Mutating an antibody against a Nitratireductor DUF3168 protein

The target was a DUF3168 domain-containing protein from Nitratireductor.

Target sequence: MLDAAFELQKAVFGALAADVALTGALGGAKLYDLAPARTAYPYVMFGPASAHDWSTDTEEGSEHFFTVNVWSNGKGRREALQLMDRIDTVLKGSSLPVAGHQLVNLRREGSEIRFDEDLIAYHGLMRFRAVIEPV

Starting antibody Fv, with each chain numbered sequentially: VH: DVQLQESGPSLVKPSQTLSLTCSVTGDSIARGGWSWIRKFPGNRLEYMGYVDYKGKTNYNPSLKSRISITRDTSKNQYYLDLNSVTTEDTATYYCANRQGNYWGQGTLVTVSA VL: DIVLTQSPATLSVTPGNSVSLSCRASQSVGRSLHWYQQKSHESPRLLIKYPEYLQSGIPSRFSGSGSGTDFTLSINSVETEDFGMYFCQQRKNGQTTFGGGTKLEIK

Co-folded model of the target and the binder:
């Protein structure tokens, strides 16, 4: 289960980092687990993940929740929304290689966008759910 | 593009060992899990066991004393050995990946004196 | 040893009508329940994993639901290529078992 969560994050990172439209819109490979101090907008940051075993045995299928966070200081919500839309398109269309596992399903469960008045930036939050089984 | 094919004898005598080979093309067996399943007369399916990508095995408890699943990654093949067969072991034997989305065509093995 | 009981054993249907096939487990399997189709002289074909996840290449008229002990495979507007055997499979704790099957046949 923990191996699956780690391999899933690696696969998601790899798919997003390989997408030319997304990295172009970010101005580089600005995808982070923890963004460095003073990282220039826009950028993408992975949020906390959780996993739930669908049985009493960790060798069965499991579901994994994770978030992808978009930060943008554009003049309105457009840049954040465009980045979120591209992330959704990439992950919806991707066959993610999760080492030692099979990805059964990956779906966006929800999204929201808000303006952070302290940071003077838009925050786009995307929630994803993945179903994974061992090979 | 991934293909599995069973091979082995179609007739085995009682008390002998049933030995089958599954040949896999289009992917390496070292990267996945691989199963044996059989279908009895009367359309009953029985899962026999699998070998995973680390070479670890998992067997149906009802067969555990008689079954062995092994692999040879250099030949891209994996094997079923079922010891001490009886006429009750007459079935169509399938190889399949553990996820269940690739199957061989099946081979009928008859156990008869 | 988890027993899966499928009902009905045989289901006769006119093409174009919808059907539901039942699978009941002797104890909870959580969401570790999967569905296969097997036509005459063919190998089993995986339709659905973890009750609801339709596999690639399977028509959208197939759907599944359930958790725990009661599971349903539904076929909306049955087509002539859908006739054959249907099996449920559970994989709880690596102790995989199959149901006895439901034969779907033309009425």
């Amino acid at each position: 289960m923990l191996d699956a969560a780690f391999e899933l994050q690696k696969a998601v990172f790899g798919a997003l980092a390989a997408d030319v439209a997304l990295t172009g819109a970010l101005g580089g490979a600005k995808l982070y687990d923890l963004a460095p101090a003073r990282t220039a907008y826009p950028y993408v940051m992975f949020g906390p993940a959780s996993a739930h075993d669908w049985s009493t045995d960790t060798e069965e299928g499991s579901e994994h929740f994770f978030t992808v966070n978009v930060w943008s200081n554009g003049k309105g919500r457009r840049e954040a929304l465009q980045l979120m839309d591209r992330i959704d398109t990439v992950l919806k269309g991707s066959s993610l290689p999760v080492a030692g596992h099979q990805l059964v399903n990956l779906r966006r469960e929800g999204s929201e966008i808000r303006f952070d008045e302290d940071l003077i930036a838009y925050h786009g939050l995307m929630r994803f759910r993945a179903v994974i089984e061992p090979v | 593009d991934v293909q599995l094919q069973e091979s082995g004898p179609s007739l085995v005598k009682p008390s002998q060992t049933l030995s089958l080979t599954c040949s896999v093309t289009g992917d390496s067996i070292a990267r996945g899990g691989w199963s044996w399943i059989r279908k009895f007369p009367g359309n009953r399916l029985e899962y026999m066991g699998y070998v995973d990508y680390k070479g670890k095995t998992n067997y149906n408890p009802s067969l555990k004393s008689r079954i062995s699943i092994t692999r040879d990654t250099s030949k891209n093949q994996y094997y079923l050995d079922l010891n001490s067969v009886t006429t009750e072991d007459t079935a169509t034997y399938y190889c399949a990946n553990r996820q269940g989305n690739y199957w061989g065509q099946g081979t009928l093995v008859t156990v008869s004196a | 040893d988890i027993v899966l009981t499928q009902s009905p054993a045989t289901l006769s249907v006119t093409p174009g009508n919808s059907v539901s096939l039942s699978c009941r487990a002797s104890q909870s399997v959580g969401r570790s329940l999967h569905w296969y189709q097997q036509k005459s002289h063919e190998s089993p074909r995986l339709l659905i994993k973890y009750p609801e996840y339709l596999q690639s290449g399977i028509p959208s008229r197939f759907s599944g639901s359930g958790s725990g002990t009661d599971f349903t495979l539904s076929i909306n507007s049955v087509e002539t290529e859908d006739f054959g055997m249907y099996f449920c499979q559970q994989r709880k704790n690596g102790q995989t078992t199959f149901g006895g099957g439901t034969k779907l046949e033309i009425k």

All structures and outcomes here were predicted by computer, and none was measured.

The first candidate combined heavy D52Y with light S32H, and the predicted effect was negative. Light S32 had hydrogen-bonded to target E60, whereas heavy D52 had no steady contact. The candidate could not be placed with confidence, so its contacts offered no explanation, and the starting antibody remained the working design.

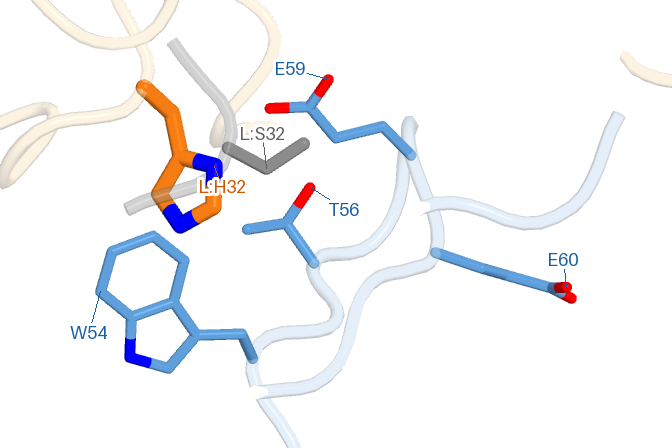
Light S32H is shown with target W54, T56, E59 and E60, with the old side chain gray, the new one orange and target residues blue. These views use one predicted model apiece and draw its polar contacts as dashes; the description keeps to bonds found in a majority of the models.

With heavy R98K, light G30S and light Y53F, the modelled interaction got stronger. Light F53 lost the tyrosine's hydrogen bond to target R129 but still packed against target W54, V104, N105 and V131, a mostly nonpolar patch suited to a plain aromatic ring. Heavy K98 bonded to the backbone of target T58 instead of V135, while light S30 made no steady contact. The antibody also shifted, giving light R91 a salt bridge to target E59 and easing the proximity of two positive charges, light R31 and target R129. All three mutations entered the working design.

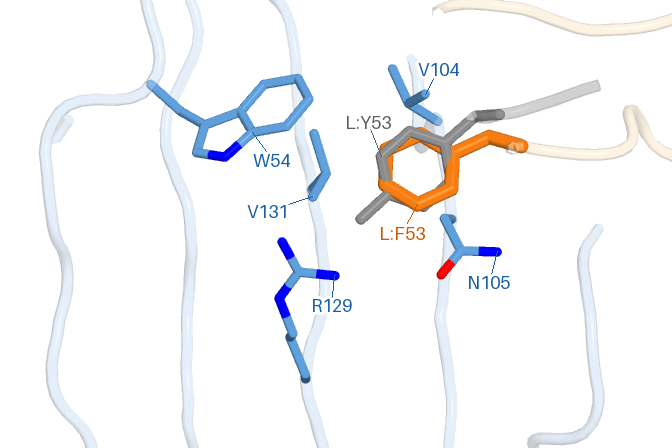
Light Y53F is shown with target W54, V104, N105, R129 and V131.

Heavy Y53I and K56T, together with light S32G and P51A, were predicted to be very helpful. Heavy I53 packed against target V135, which the tyrosine had not steadily touched. Light G32, like the serine, only grazed the target's T56–E59 loop, but its neighbors engaged: light S28 hydrogen-bonded to target D57, light V29 packed on target T58, and light S30 on target T56. Removing a side chain may have let the two loops settle together, although some backbone hydrogen bonds were lost. Heavy position 56 and light position 51 had no steady contacts before or after. All four mutations were kept.

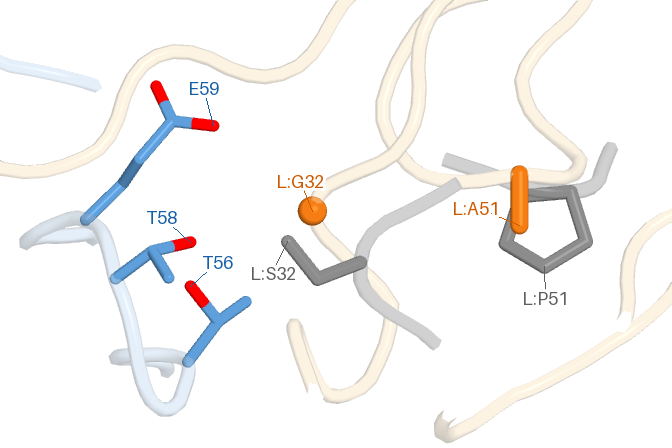
Light S32G and P51A are shown with target T56, T58 and E59.

The next candidate carried heavy G33T and light K49L, and its predicted effect was positive. Leucine at this light framework position gave up the lysine's salt bridge to target E133 but kept its packing on target V104, a natural partner for a hydrophobic side chain. Heavy Q99 left target V135 and gained hydrogen bonds to target E133 and the backbone of L103, perhaps making up for the lost bridge. Heavy T33 came only into faint contact with target V135. This became the working design.

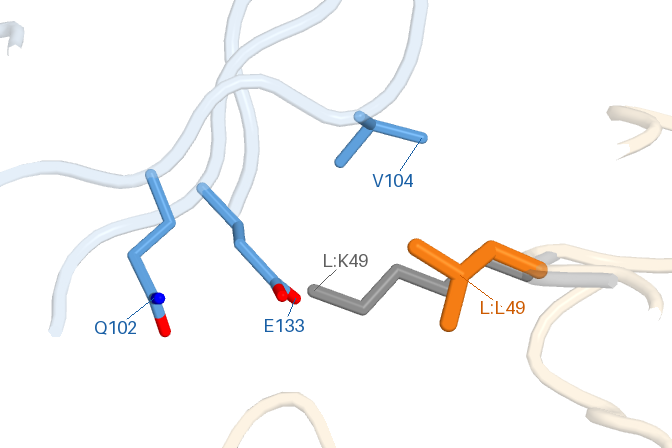
Light K49L is shown with target Q102, V104 and E133.

Light V29I, L49V and Y50W made the modelled interaction much weaker. Light I29 lost the valine's contact with target T58, and the shorter light V49 scarcely reached target V104. Light Y50 had hydrogen-bonded to both target E59 and E133, but tryptophan kept only the E133 bond. Heavy Q99 also lost its two new hydrogen bonds, and heavy I53 came away from target V135. None of these mutations was retained.

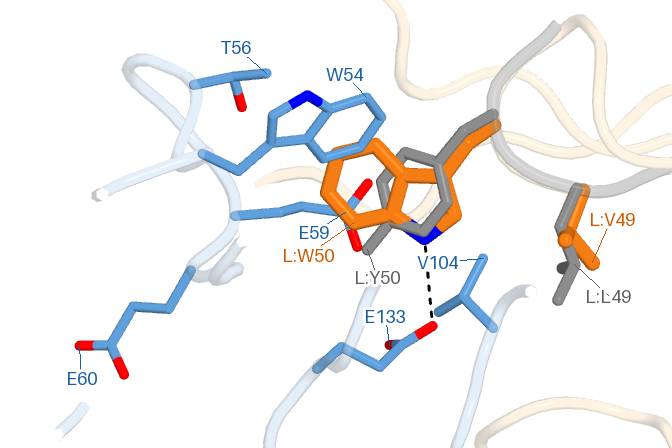
Light Y50W and L49V are shown with target W54, T56, E59, E60, V104 and E133.

A candidate with light G32L, F53Q, Q55W and K92T was predicted to be very harmful. No reliable complex emerged, so only the old contacts offered clues. Light F53 had covered the patch around target W54, light Q55 had hydrogen-bonded to the backbone of target V104, and light K92 had packed on target T58. Changing all three while adding bulk at light position 32 may have disturbed too much, and the working design stood.

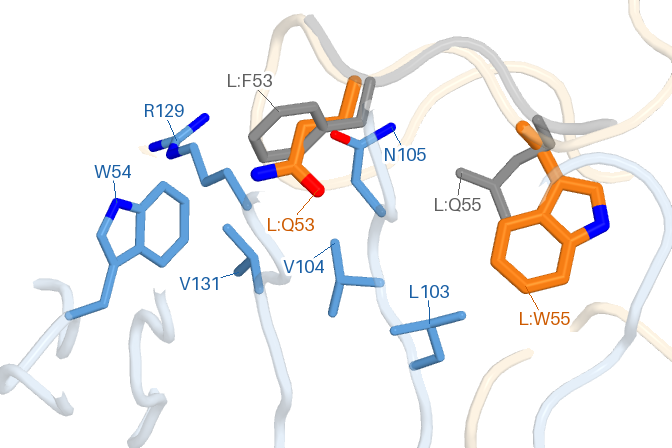
Light F53Q and Q55W, laid onto the working design's pose, are shown with target W54, L103, V104, N105, R129 and V131.

For light S30K with light L49F, the predicted effect was strongly negative. Light S30 had by now formed hydrogen bonds to both the side chain and backbone of target D57. Lysine complements aspartate in charge but may be too long to reproduce that arrangement, and phenylalanine may have been too bulky beside target V104. With no dependable pose, both ideas remained inferences, and the pair was dropped.

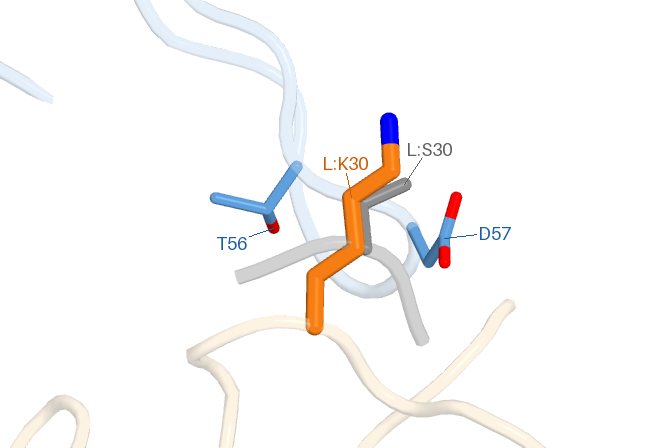
Light S30K is shown with target T56 and D57.

Heavy G32Q and N97R were then combined with light R31W and R91N, and the modelled interaction got far weaker. The candidate's position on the target was uncertain. Light R91 had formed salt bridges with target E59 and E133, which a short, neutral asparagine cannot do, and light R31 had packed on target W54. The two heavy residues had only brushed target V135 and Q102, respectively. Losing the arginine's charge was a plausible cause, though not an isolated one, and the candidate was set aside.

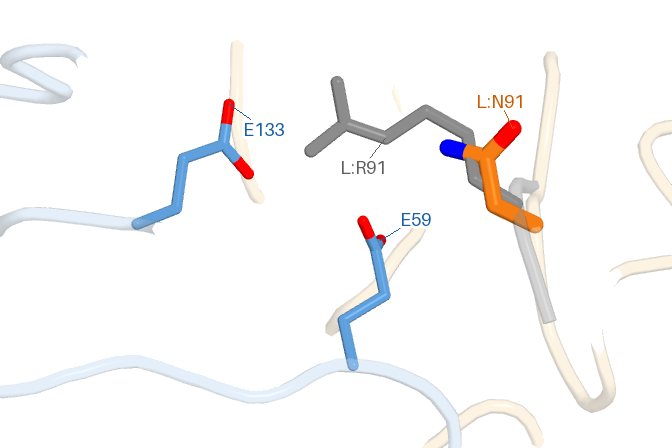
Light R91N, laid onto the working design's pose, is shown with target E59 and E133.

Heavy K98N with light G32H and Y50M also proved very harmful in the prediction. No trustworthy pose was found. Methionine lacks both the ring that light Y50 had laid against target W54 and V104 and the hydroxyl that served the two glutamates. Histidine added bulk beside the target loop, while heavy K98 had had only marginal contacts to lose. The working design was unchanged.

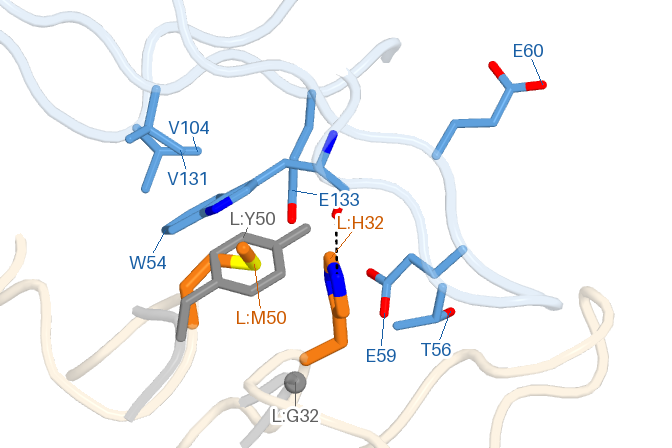
Light Y50M and G32H are shown with target W54, T56, E59, E60, V104, V131 and E133.

The pairing of heavy I53L and light Y50F had a negative predicted effect. Heavy L53 still packed on target V135, and light F50 kept all of the tyrosine's packing partners. What disappeared were the hydrogen bonds to target E59 and E133, pointing to the missing hydroxyl as the likely cost. A ring alone had sufficed at light position 53, but here it faced carboxylates that favor a hydrogen-bond donor. Neither mutation was kept.

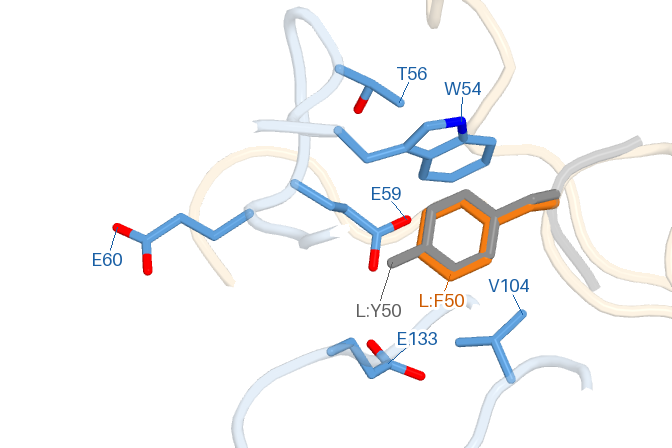
Light Y50F is shown with target W54, T56, E59, E60, V104 and E133.

Light R31M and G32Q weakened the modelled interaction greatly. Light M31 kept little of the arginine's packing on target W54. Light Q32 packed on target T56, but light S28 and V29 lost their hold on target D57 and T58, as though the larger residue had displaced the loop. Heavy I53 also left target V135. New salt bridges, from heavy K98 to target E59 and light K92 to target D57, evidently did not compensate, and the candidate was discarded.

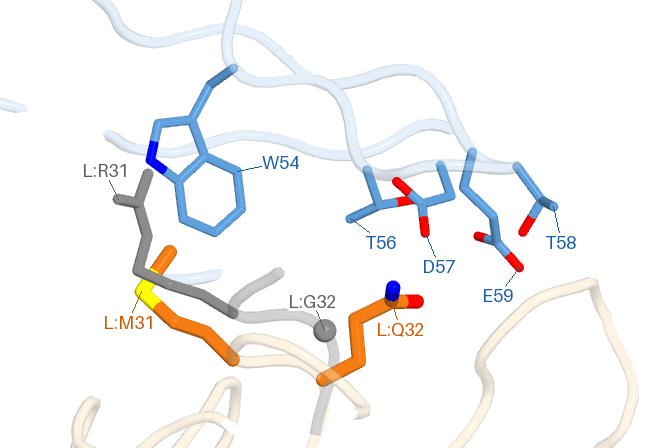
Light G32Q and R31M are shown with target W54, T56, D57, T58 and E59.

Another candidate joined light V29P to light Y50W and was predicted to be harmful. Light P29 traded packing on target T58 for a backbone hydrogen bond to it, while light S28 and S30 lost their bonds to target D57. Light W50 spread onto target E60 and G61 but again lacked the bond to E59. Broader packing apparently could not replace these polar contacts, so the working design stayed.

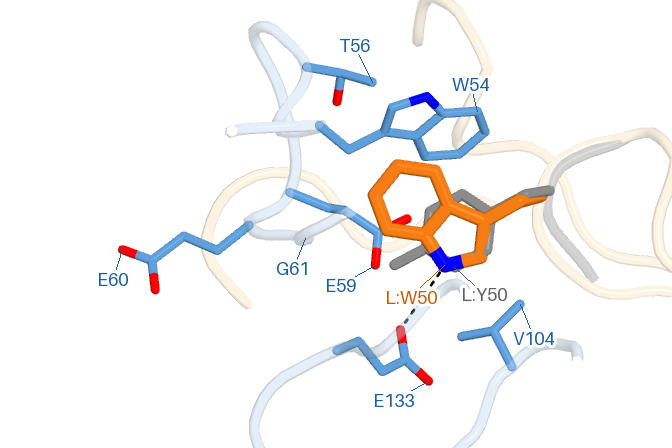
Light Y50W is shown with target W54, T56, E59, E60, G61, V104 and E133.

With heavy I53K and light L49I, the predicted effect was strongly negative. Heavy K53 only skimmed target G100 and V135, a poor substitute for isoleucine's nonpolar packing. Light I49 still packed on target V104, yet heavy Q99 lost its bonds to target L103 and E133, as it had in the candidate with light V49. Branching near the backbone at position 49 may be unfavorable, although neither substitution was tested alone. Both mutations were rejected.

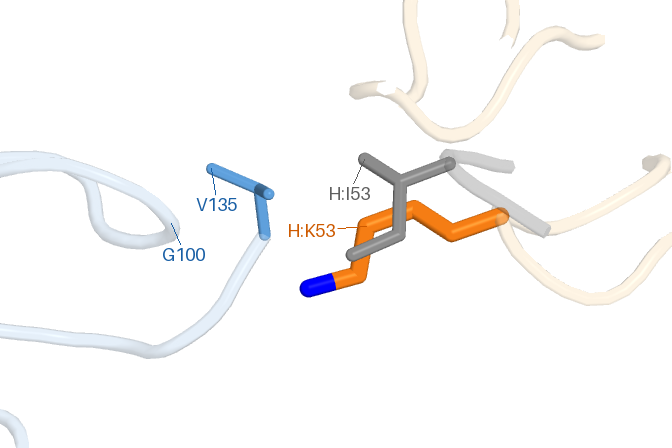
Heavy I53K is shown with target G100 and V135.

Heavy I53Y with light S30G, G32N and F53Y left the modelled interaction much weaker. Heavy Y53 lost target V135, and light G30 lost all of the serine's contacts with target T56 and D57. Light N32 merely grazed the target loop, while light S28, V29 and H34 lost their contacts with it. Light Y53 no longer packed on target V131 and did not recover its original bond to R129. These mutations were not adopted.

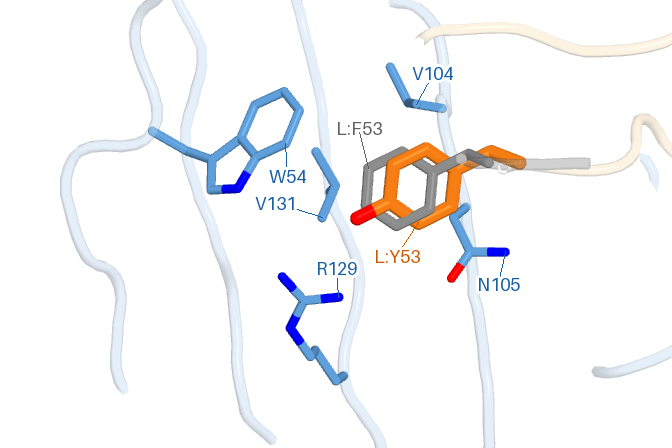
Light F53Y is shown with target W54, V104, N105, R129 and V131.

The best design overall was therefore the fourth candidate, with heavy G33T, Y53I, K56T and R98K and light G30S, S32G, K49L, P51A and Y53F. Its interface was modelled with confidence, and it was predicted to bind far more strongly than the starting antibody.

Final sequence: VH: DVQLQESGPSLVKPSQTLSLTCSVTGDSIARGTWSWIRKFPGNRLEYMGYVDIKGTTNYNPSLKSRISITRDTSKNQYYLDLNSVTTEDTATYYCANKQGNYWGQGTLVTVSA VL: DIVLTQSPATLSVTPGNSVSLSCRASQSVSRGLHWYQQKSHESPRLLILYAEFLQSGIPSRFSGSGSGTDFTLSINSVETEDFGMYFCQQRKNGQTTFGGGTKLEIK

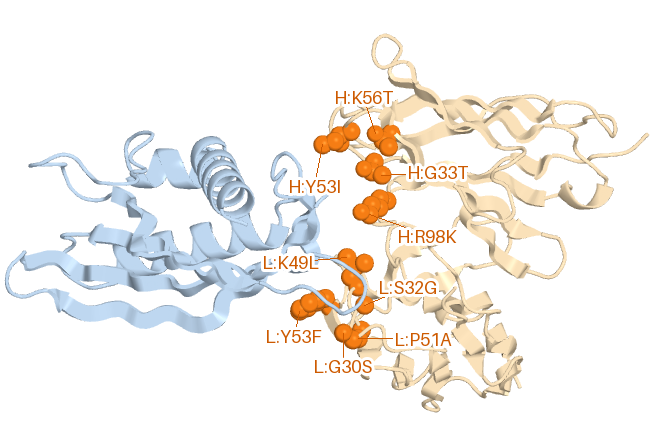
The final complex is shown with the target pale blue, the antibody pale orange and the side chains that differ from the start as orange spheres.

Against this target, the predictions favor an interface carried mainly by the light chain, though mutations always came in groups and individual roles are inferred. The acidic pair of target E59 and E133 is best met by the hydroxyl of light Y50 and the positive charge of light R91, supported by light H34 and heavy Q99. The surface around target W54, V104 and V131 suits light F53 and L49, with light R31 lying against W54 and light Q55 bonding to the V104 backbone. Target V135 suits an aliphatic partner such as heavy I53. The target's T56–E59 loop favors small residues: serines at light 28 and 30 for D57, valine at light 29 for T58, and glycine at light 32. The predictions argue against adding bulk at light 32, replacing light Y50 or L49 even with close relatives, or putting lysine or tyrosine at heavy 53.